Client: The target is a DUF721 domain-containing protein from Candidatus Cloacimonadota.

Target sequence: MSLKPIDNNLKELISRIGGERYHRFINVFMAWKSVVGELMAERSYPIRLDKNTLFVGVQNSAWMQELMLLKPDIIQKYKEKHNEELSDIVFLITSTRKRR

Starting antibody Fv, numbered sequentially along each chain: VH: DVQLQESGPSLVKPSQTLSLTCSVTGDSISKGLWSWIRKFPGNRLEYMGYVGNSGNAIYNPSLKSRISITRDTSKNQYYLDLNSVTTEDTATYYCANYQLQYWGQGTLVTVSA VL: DIVLTQSPATLSVTPGNSVSLSCRASQSVYDNLHWYQQKSHESPRLLIKFADVLLSGIPSRFSGSGSGTDFTLSINSVETEDFGMYFCQQFMSFPFTFGGGTKLEIK

Consultant: Every structure and change in binding here is a computer prediction, not a measurement.

Client: What happens with heavy N56Y and light Y30R/D52S?

Consultant: The predicted effect is strongly negative, so the starting design remains the current lead. There, light Tyr30 rests against target Ser34, light Asp52 forms a salt bridge with target Lys81, and heavy Asn56 grazes the surface. The candidate has no reliable pose, but removing an acid and adding a base near target lysines may be unfavorable.

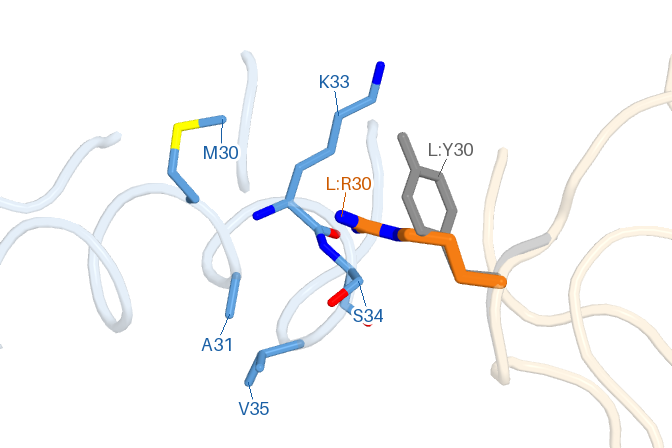
Light Y30R is overlaid on the earlier pose, with the old side chain gray, the new one orange, and target residues including Lys33 and Ser34 blue. Throughout, dashed lines are the polar contacts of just the one model drawn; some don't hold up in repeat predictions, and the text doesn't count them.

Client: How about heavy N53A with light L55M/M92L?

Consultant: The predicted effect is positive, and this becomes the current lead. Heavy Asn53 contacts target Leu69, whereas alanine also meets Gln65 and Glu66, perhaps because it lets the loop sit closer to the helix. Light Leu92 loses methionine's contact with target Gly37 but keeps Lys33 and the backbone hydrogen bond to Glu38. Light position 55 has no consistent contact either way.

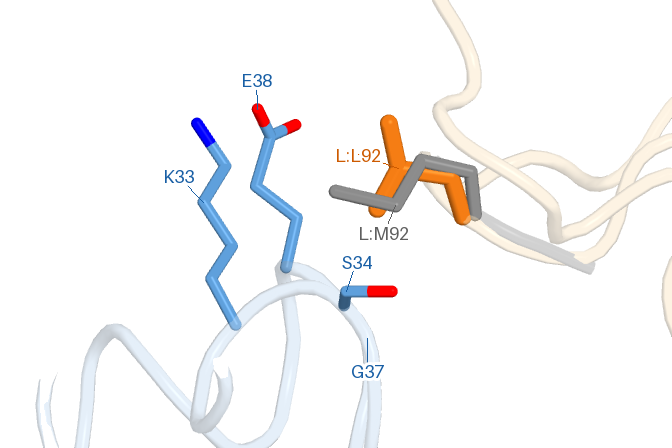
Light M92L is shown beside target Lys33, Gly37 and Glu38.

Client: And heavy S30Y/Y50V?

Consultant: Its predicted effect is sharply negative. Heavy Ser30 hardly reaches the target, but heavy Tyr50 lies against target Leu39 and hydrogen-bonds to Glu66. Valine lacks both that reach and the hydroxyl, a plausible cause, though no dependable pose emerges.

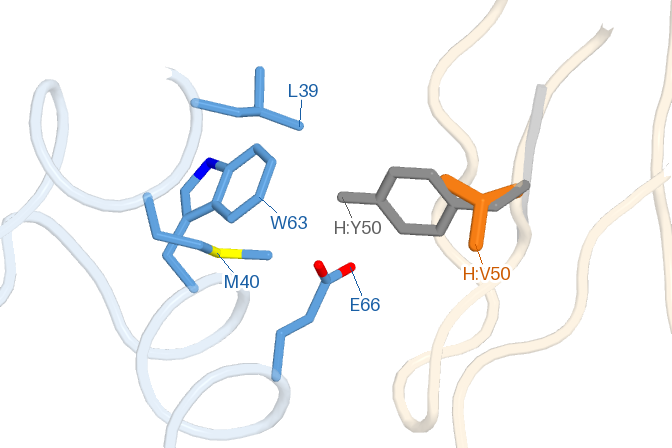
Heavy Y50V is overlaid on the earlier pose near target Leu39 and Glu66.

Client: What do heavy G32H/S54L and light S93R do?

Consultant: They have a large negative predicted effect. Light Ser93's hydrogen bond to target Glu38 disappears, and the enlarged heavy residues lose their faint contacts with target Ala62, Gln65 and Leu69. The antibody shifts, also separating light Asn32 from target Lys77 and light Lys49 from target Glu80.

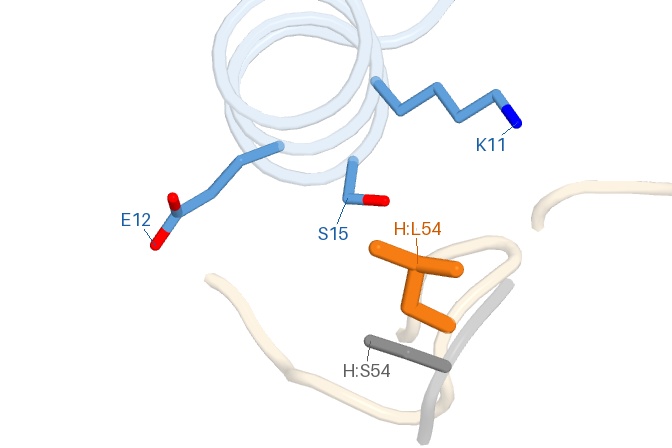
Heavy S54L appears near target Lys11, Glu12 and Ser15, with the old binder overlaid on the new pose.

Client: What about heavy K31S/G52E with light L92Y?

Consultant: The prediction is strongly negative. Heavy Glu52 gains hydrogen bonds to target Asn60 and Trp63, light Tyr92 adds packing against target Gly37 and Glu38, and heavy position 31 stays peripheral. However, the pose moves, costing heavy Tyr50 its bond to target Glu66 and heavy Leu33 its contact with target Leu70. The new contacts apparently cannot repay that disruption.

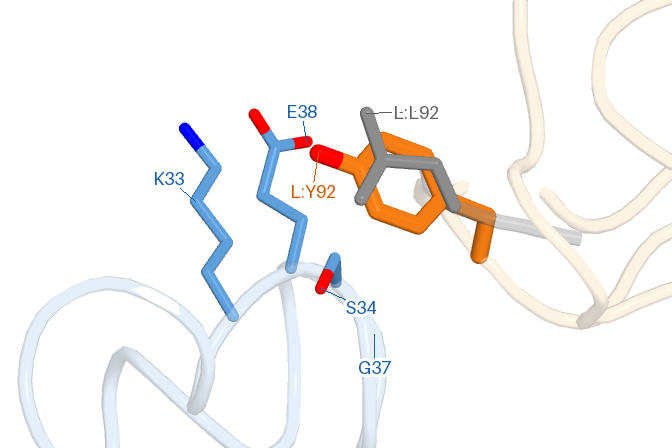
Light L92Y is shown with target Lys33, Gly37 and Glu38.

Client: How does heavy Y98F with light D31H/S93G fare?

Consultant: The predicted effect is very negative. In the current lead, heavy Tyr98 touches target Leu70, light Asp31 bonds to target Ser34 and Lys77, and light Ser93 bonds to target Glu38. Each mutation removes a hydroxyl or carboxylate, but without a trustworthy pose the cause stays uncertain.

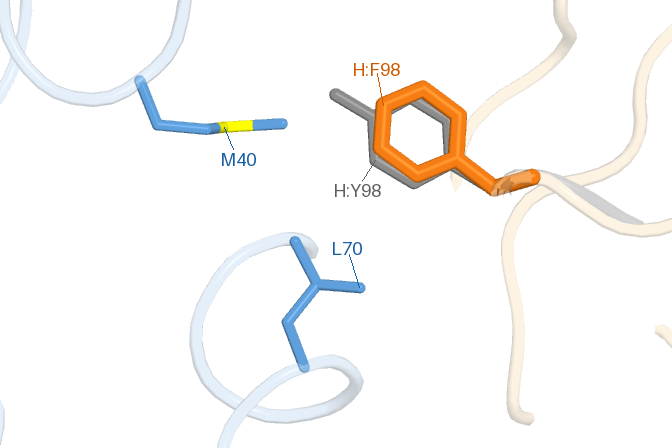
Heavy Y98F is overlaid on the earlier pose beside target Met40 and Leu70.

Client: And heavy G32D with light Y30Q/D31Y?

Consultant: Again the predicted effect is strongly negative, with no reliable placement. Heavy Gly32 only skims target Leu69, while both original light residues contact target Ser34. Tyrosine cannot reproduce light Asp31's salt bridge to target Lys77, which may contribute.

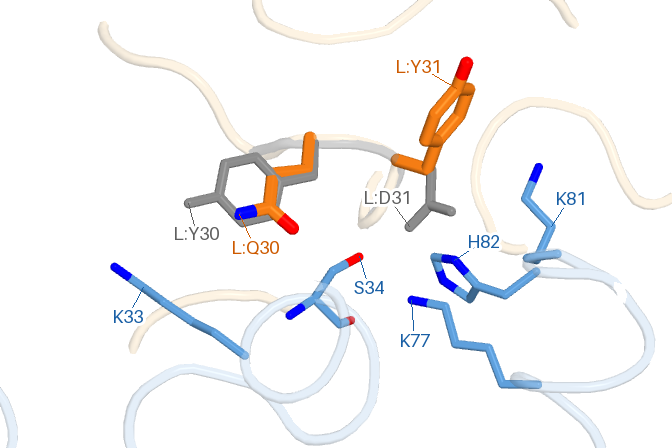
Light Y30Q/D31Y is overlaid on the earlier pose near target Ser34, Lys77 and Lys81.

Client: What comes of heavy A53I/S54D with light N32D?

Consultant: A large negative effect is predicted, and the pose is unresolved. Isoleucine may crowd the helix where heavy Ala53 fits, while aspartate replacing heavy Ser54 could repel target Glu66. Light Asn32 hydrogen-bonds to target Lys77 and the Ser34 backbone, and aspartate lacks its donor group.

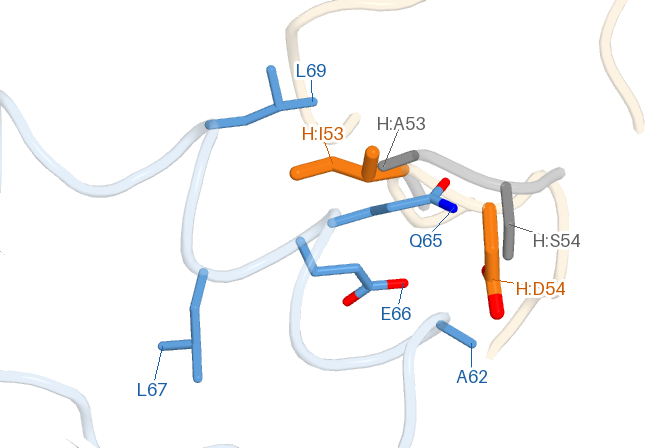
Heavy A53I/S54D is overlaid on the earlier pose beside target Ala62, Gln65, Glu66 and Leu69.

Client: Suppose the candidate is heavy K31R/A53L/S54L?

Consultant: That is also strongly negative in the prediction, with no convincing pose. Heavy Lys31 and Ser54 only brush the target, but heavy Ala53 sits against target Gln65, Glu66 and Leu69. Limited room would fit the results for asparagine, isoleucine and leucine there, although none is tested alone.

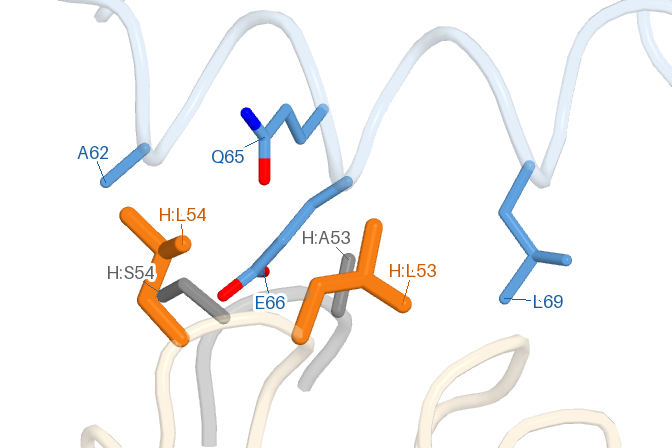
Heavy A53L/S54L is shown with target Ala62, Gln65, Glu66 and Leu69.

Client: What about heavy G32R/N56I and light V53I?

Consultant: These have a positive predicted effect and carry forward into the current lead. Heavy Ile56 packs against target Ala62, Trp63 and Glu66, where asparagine makes little contact. Light Ile53 reaches target Glu80 and Lys81 more fully than valine, while heavy position 32 remains marginal. Added nonpolar packing plausibly outweighs the loss of heavy Tyr50's hydrogen bond and heavy Ala53's packing with target Glu66.

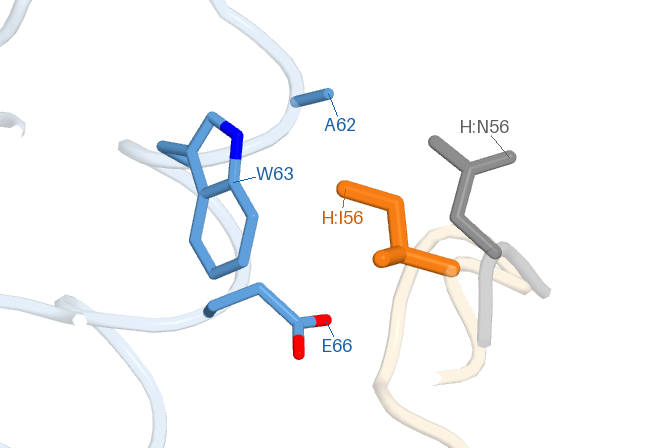
Heavy N56I is shown beside target Ala62, Trp63 and Glu66.

Client: And heavy S54Y with light L92N?

Consultant: Here the predicted effect is negative. Heavy Tyr54 keeps serine's packing but loses its backbone bond to target Glu66. Light Asn92 keeps the backbone bond to target Glu38 but loses leucine's packing. Some contacts form elsewhere, including heavy Tyr50's bond, yet heavy Ile56 leaves target Ala62 and Trp63, and light Phe94 leaves target Leu39. Those nonpolar contacts may matter more.

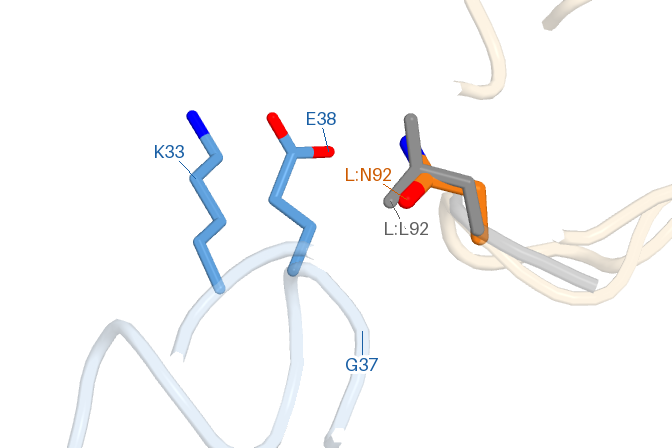
Light L92N appears with target Lys33, Gly37 and Glu38.

Client: How do heavy L33S/I58F and light F50I compare?

Consultant: Their predicted effect is strongly negative. Heavy Leu33's packing against target Glu66, Leu69 and Leu70 gives way to a serine hydrogen bond with Glu66. Heavy Phe58 broadens its contacts, and light Ile50 retains phenylalanine's partners. Uncovering the target leucines is a likely cost, as is the lost salt bridge between light Lys49 and target Glu80.

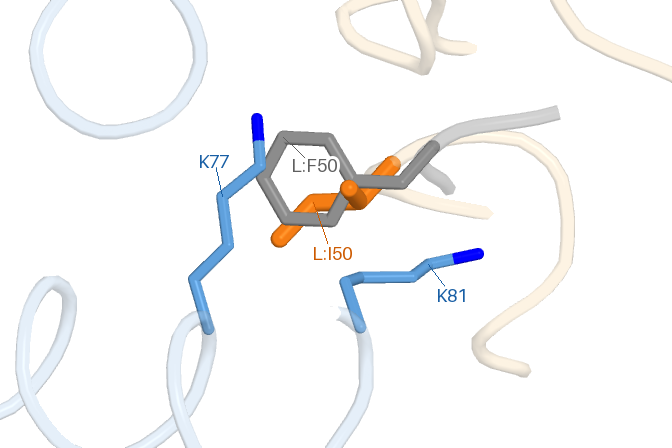
Light F50I is shown beside target Lys77 and Lys81.

Client: What follows from heavy L33V with light D31E/D52R?

Consultant: A strongly negative effect is predicted. The antibody adopts a different pose, with heavy Val33 at target Pro72, light Glu31 at target Ser61, and light Arg52 lacking a stable partner. The aspartates' salt bridges to target Lys77 and Lys81 vanish, possibly in part because those lysines repel arginine.

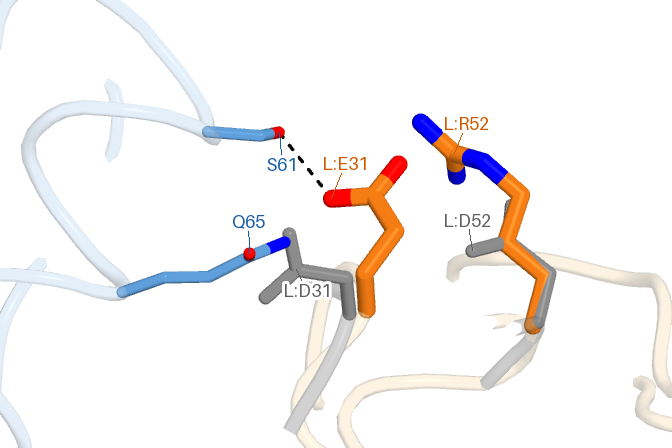
Light D31E/D52R appears with target Ser61 and Gln65, with the old binder overlaid on the new pose.

Client: And light F91S/F94I?

Consultant: The predicted effect is positive, making this the current lead. Light Phe91 has no consistent target contact, and serine just grazes target Gly37. Light Ile94 preserves the contact with target Leu39. Elsewhere, heavy Tyr50 regains its bond to target Glu66, and heavy Ile58 reaches target Leu39. Smaller side chains may let their neighbors settle, though neither mutation can be credited separately.

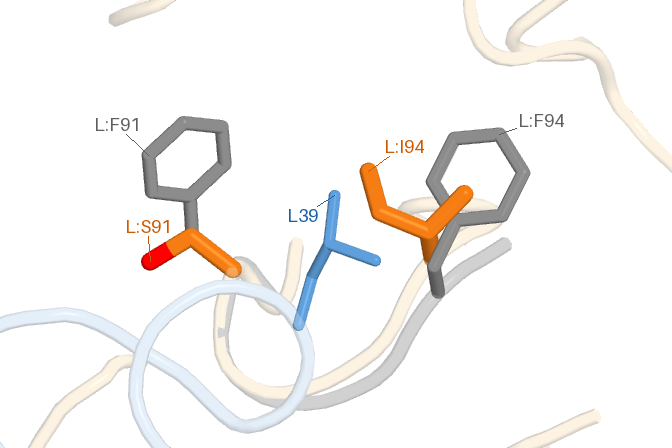
Light F91S/F94I is shown with target Leu39.

Client: What about heavy R32L with light D31Q/F50E?

Consultant: The effect is predicted to be very negative. Light Asp31 and Phe50 both engage target Lys77 and Lys81, and their replacements do not, despite glutamate's complementary charge. Heavy position 32 loses its faint contact, and the shifted pose pulls heavy Ile56 off target Trp63 and Glu66.

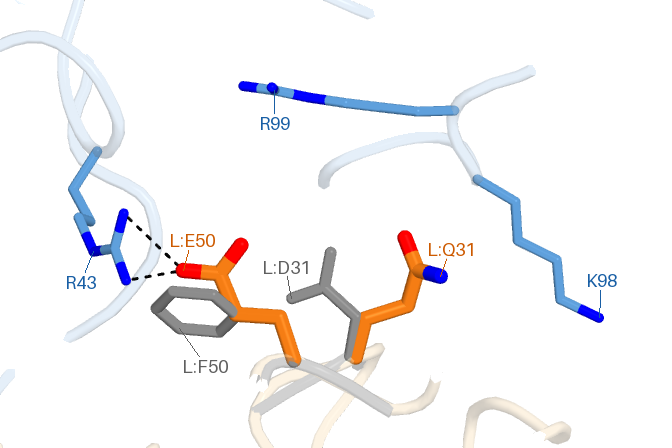
Light D31Q/F50E appears near target Arg43, Lys98 and Arg99, with the old binder overlaid on the new pose.

Client: How does heavy L33E/G52E do?

Consultant: It has a large negative predicted effect and no dependable pose. Heavy Leu33 covers target Leu69 and Leu70, and heavy Gly52 lies near target Glu66. The glutamates would probably bury charge beside nonpolar groups and another acid.

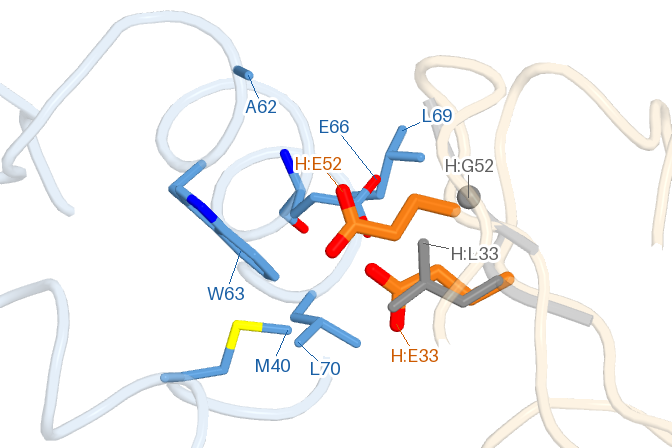
Heavy L33E/G52E is overlaid on the earlier pose near target Glu66, Leu69 and Leu70.

Client: And light I53V/L92M?

Consultant: The predicted effect is about neutral, so the current lead stays. Both mutations restore starting residues. Light Val53 loosens contact with target Glu80 and Lys81, while light Met92 trades packing on target Glu38 for Lys33 and keeps the backbone bond. This suggests the earlier gains owe more to the accompanying mutations, unless these reversions offset each other.

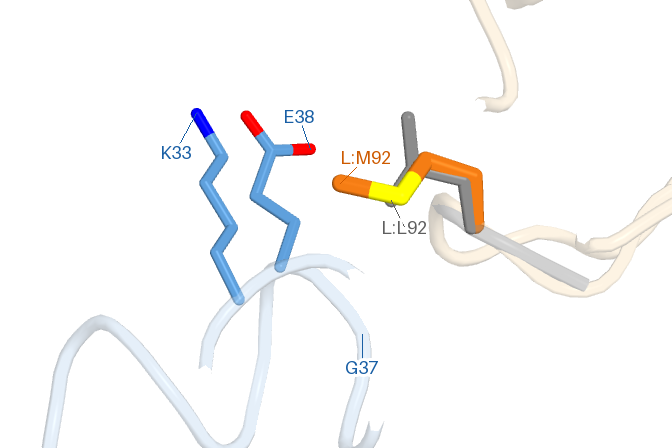
Light L92M is shown beside target Lys33, Gly37 and Glu38.

Client: Which design is best overall?

Consultant: It carries heavy G32R/N53A/N56I and light V53I/L55M/F91S/M92L/F94I. The predicted effect relative to the start is strongly positive, and the interface is modelled with confidence.

Its sequence is: VH: DVQLQESGPSLVKPSQTLSLTCSVTGDSISKRLWSWIRKFPGNRLEYMGYVGASGIAIYNPSLKSRISITRDTSKNQYYLDLNSVTTEDTATYYCANYQLQYWGQGTLVTVSA VL: DIVLTQSPATLSVTPGNSVSLSCRASQSVYDNLHWYQQKSHESPRLLIKFADILMSGIPSRFSGSGSGTDFTLSINSVETEDFGMYFCQQSLSIPFTFGGGTKLEIK

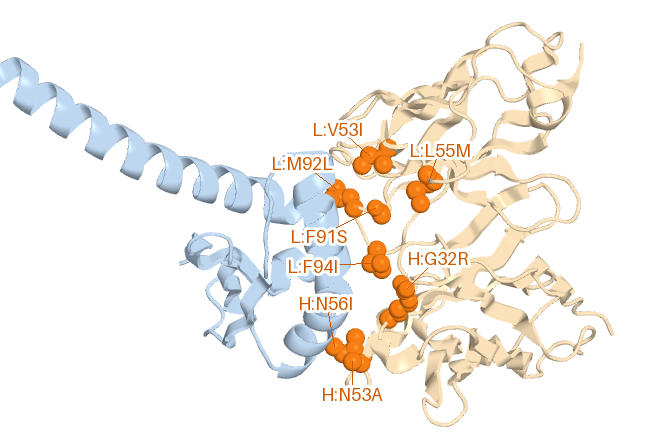
The whole final complex shows the target in pale blue and the binder in pale orange, with side chains that differ from the start as orange spheres.

Client: So what does this target want from a binder?

Consultant: On the heavy chain, the predictions favor nonpolar cover for the target helix running from Ala62 to Leu70, supplied by heavy Leu33, Ile56, Ile58 and Tyr98, with small residues at heavy 53 and 54. Heavy Tyr50 and Gln99 add hydrogen bonds to target Glu66 and Asp73.

On the light chain, they favor matched charges: light Asp31 and Asp52 facing target Lys77 and Lys81, and light Lys49 facing target Glu80. Light Phe50 lies along those target lysines, light Asn32 and Ser93 supply hydrogen bonds, and light 92 appears to accept leucine or methionine. Serine at light 91 together with isoleucine at light 94 is preferred to the two phenylalanines.

The predictions argue against bulk at heavy 53 and 54, glutamate at heavy 52, polar residues at heavy 33, and replacing heavy Tyr50 or those light-chain aspartates. Because the mutations come in groups, each single-position preference remains an inference.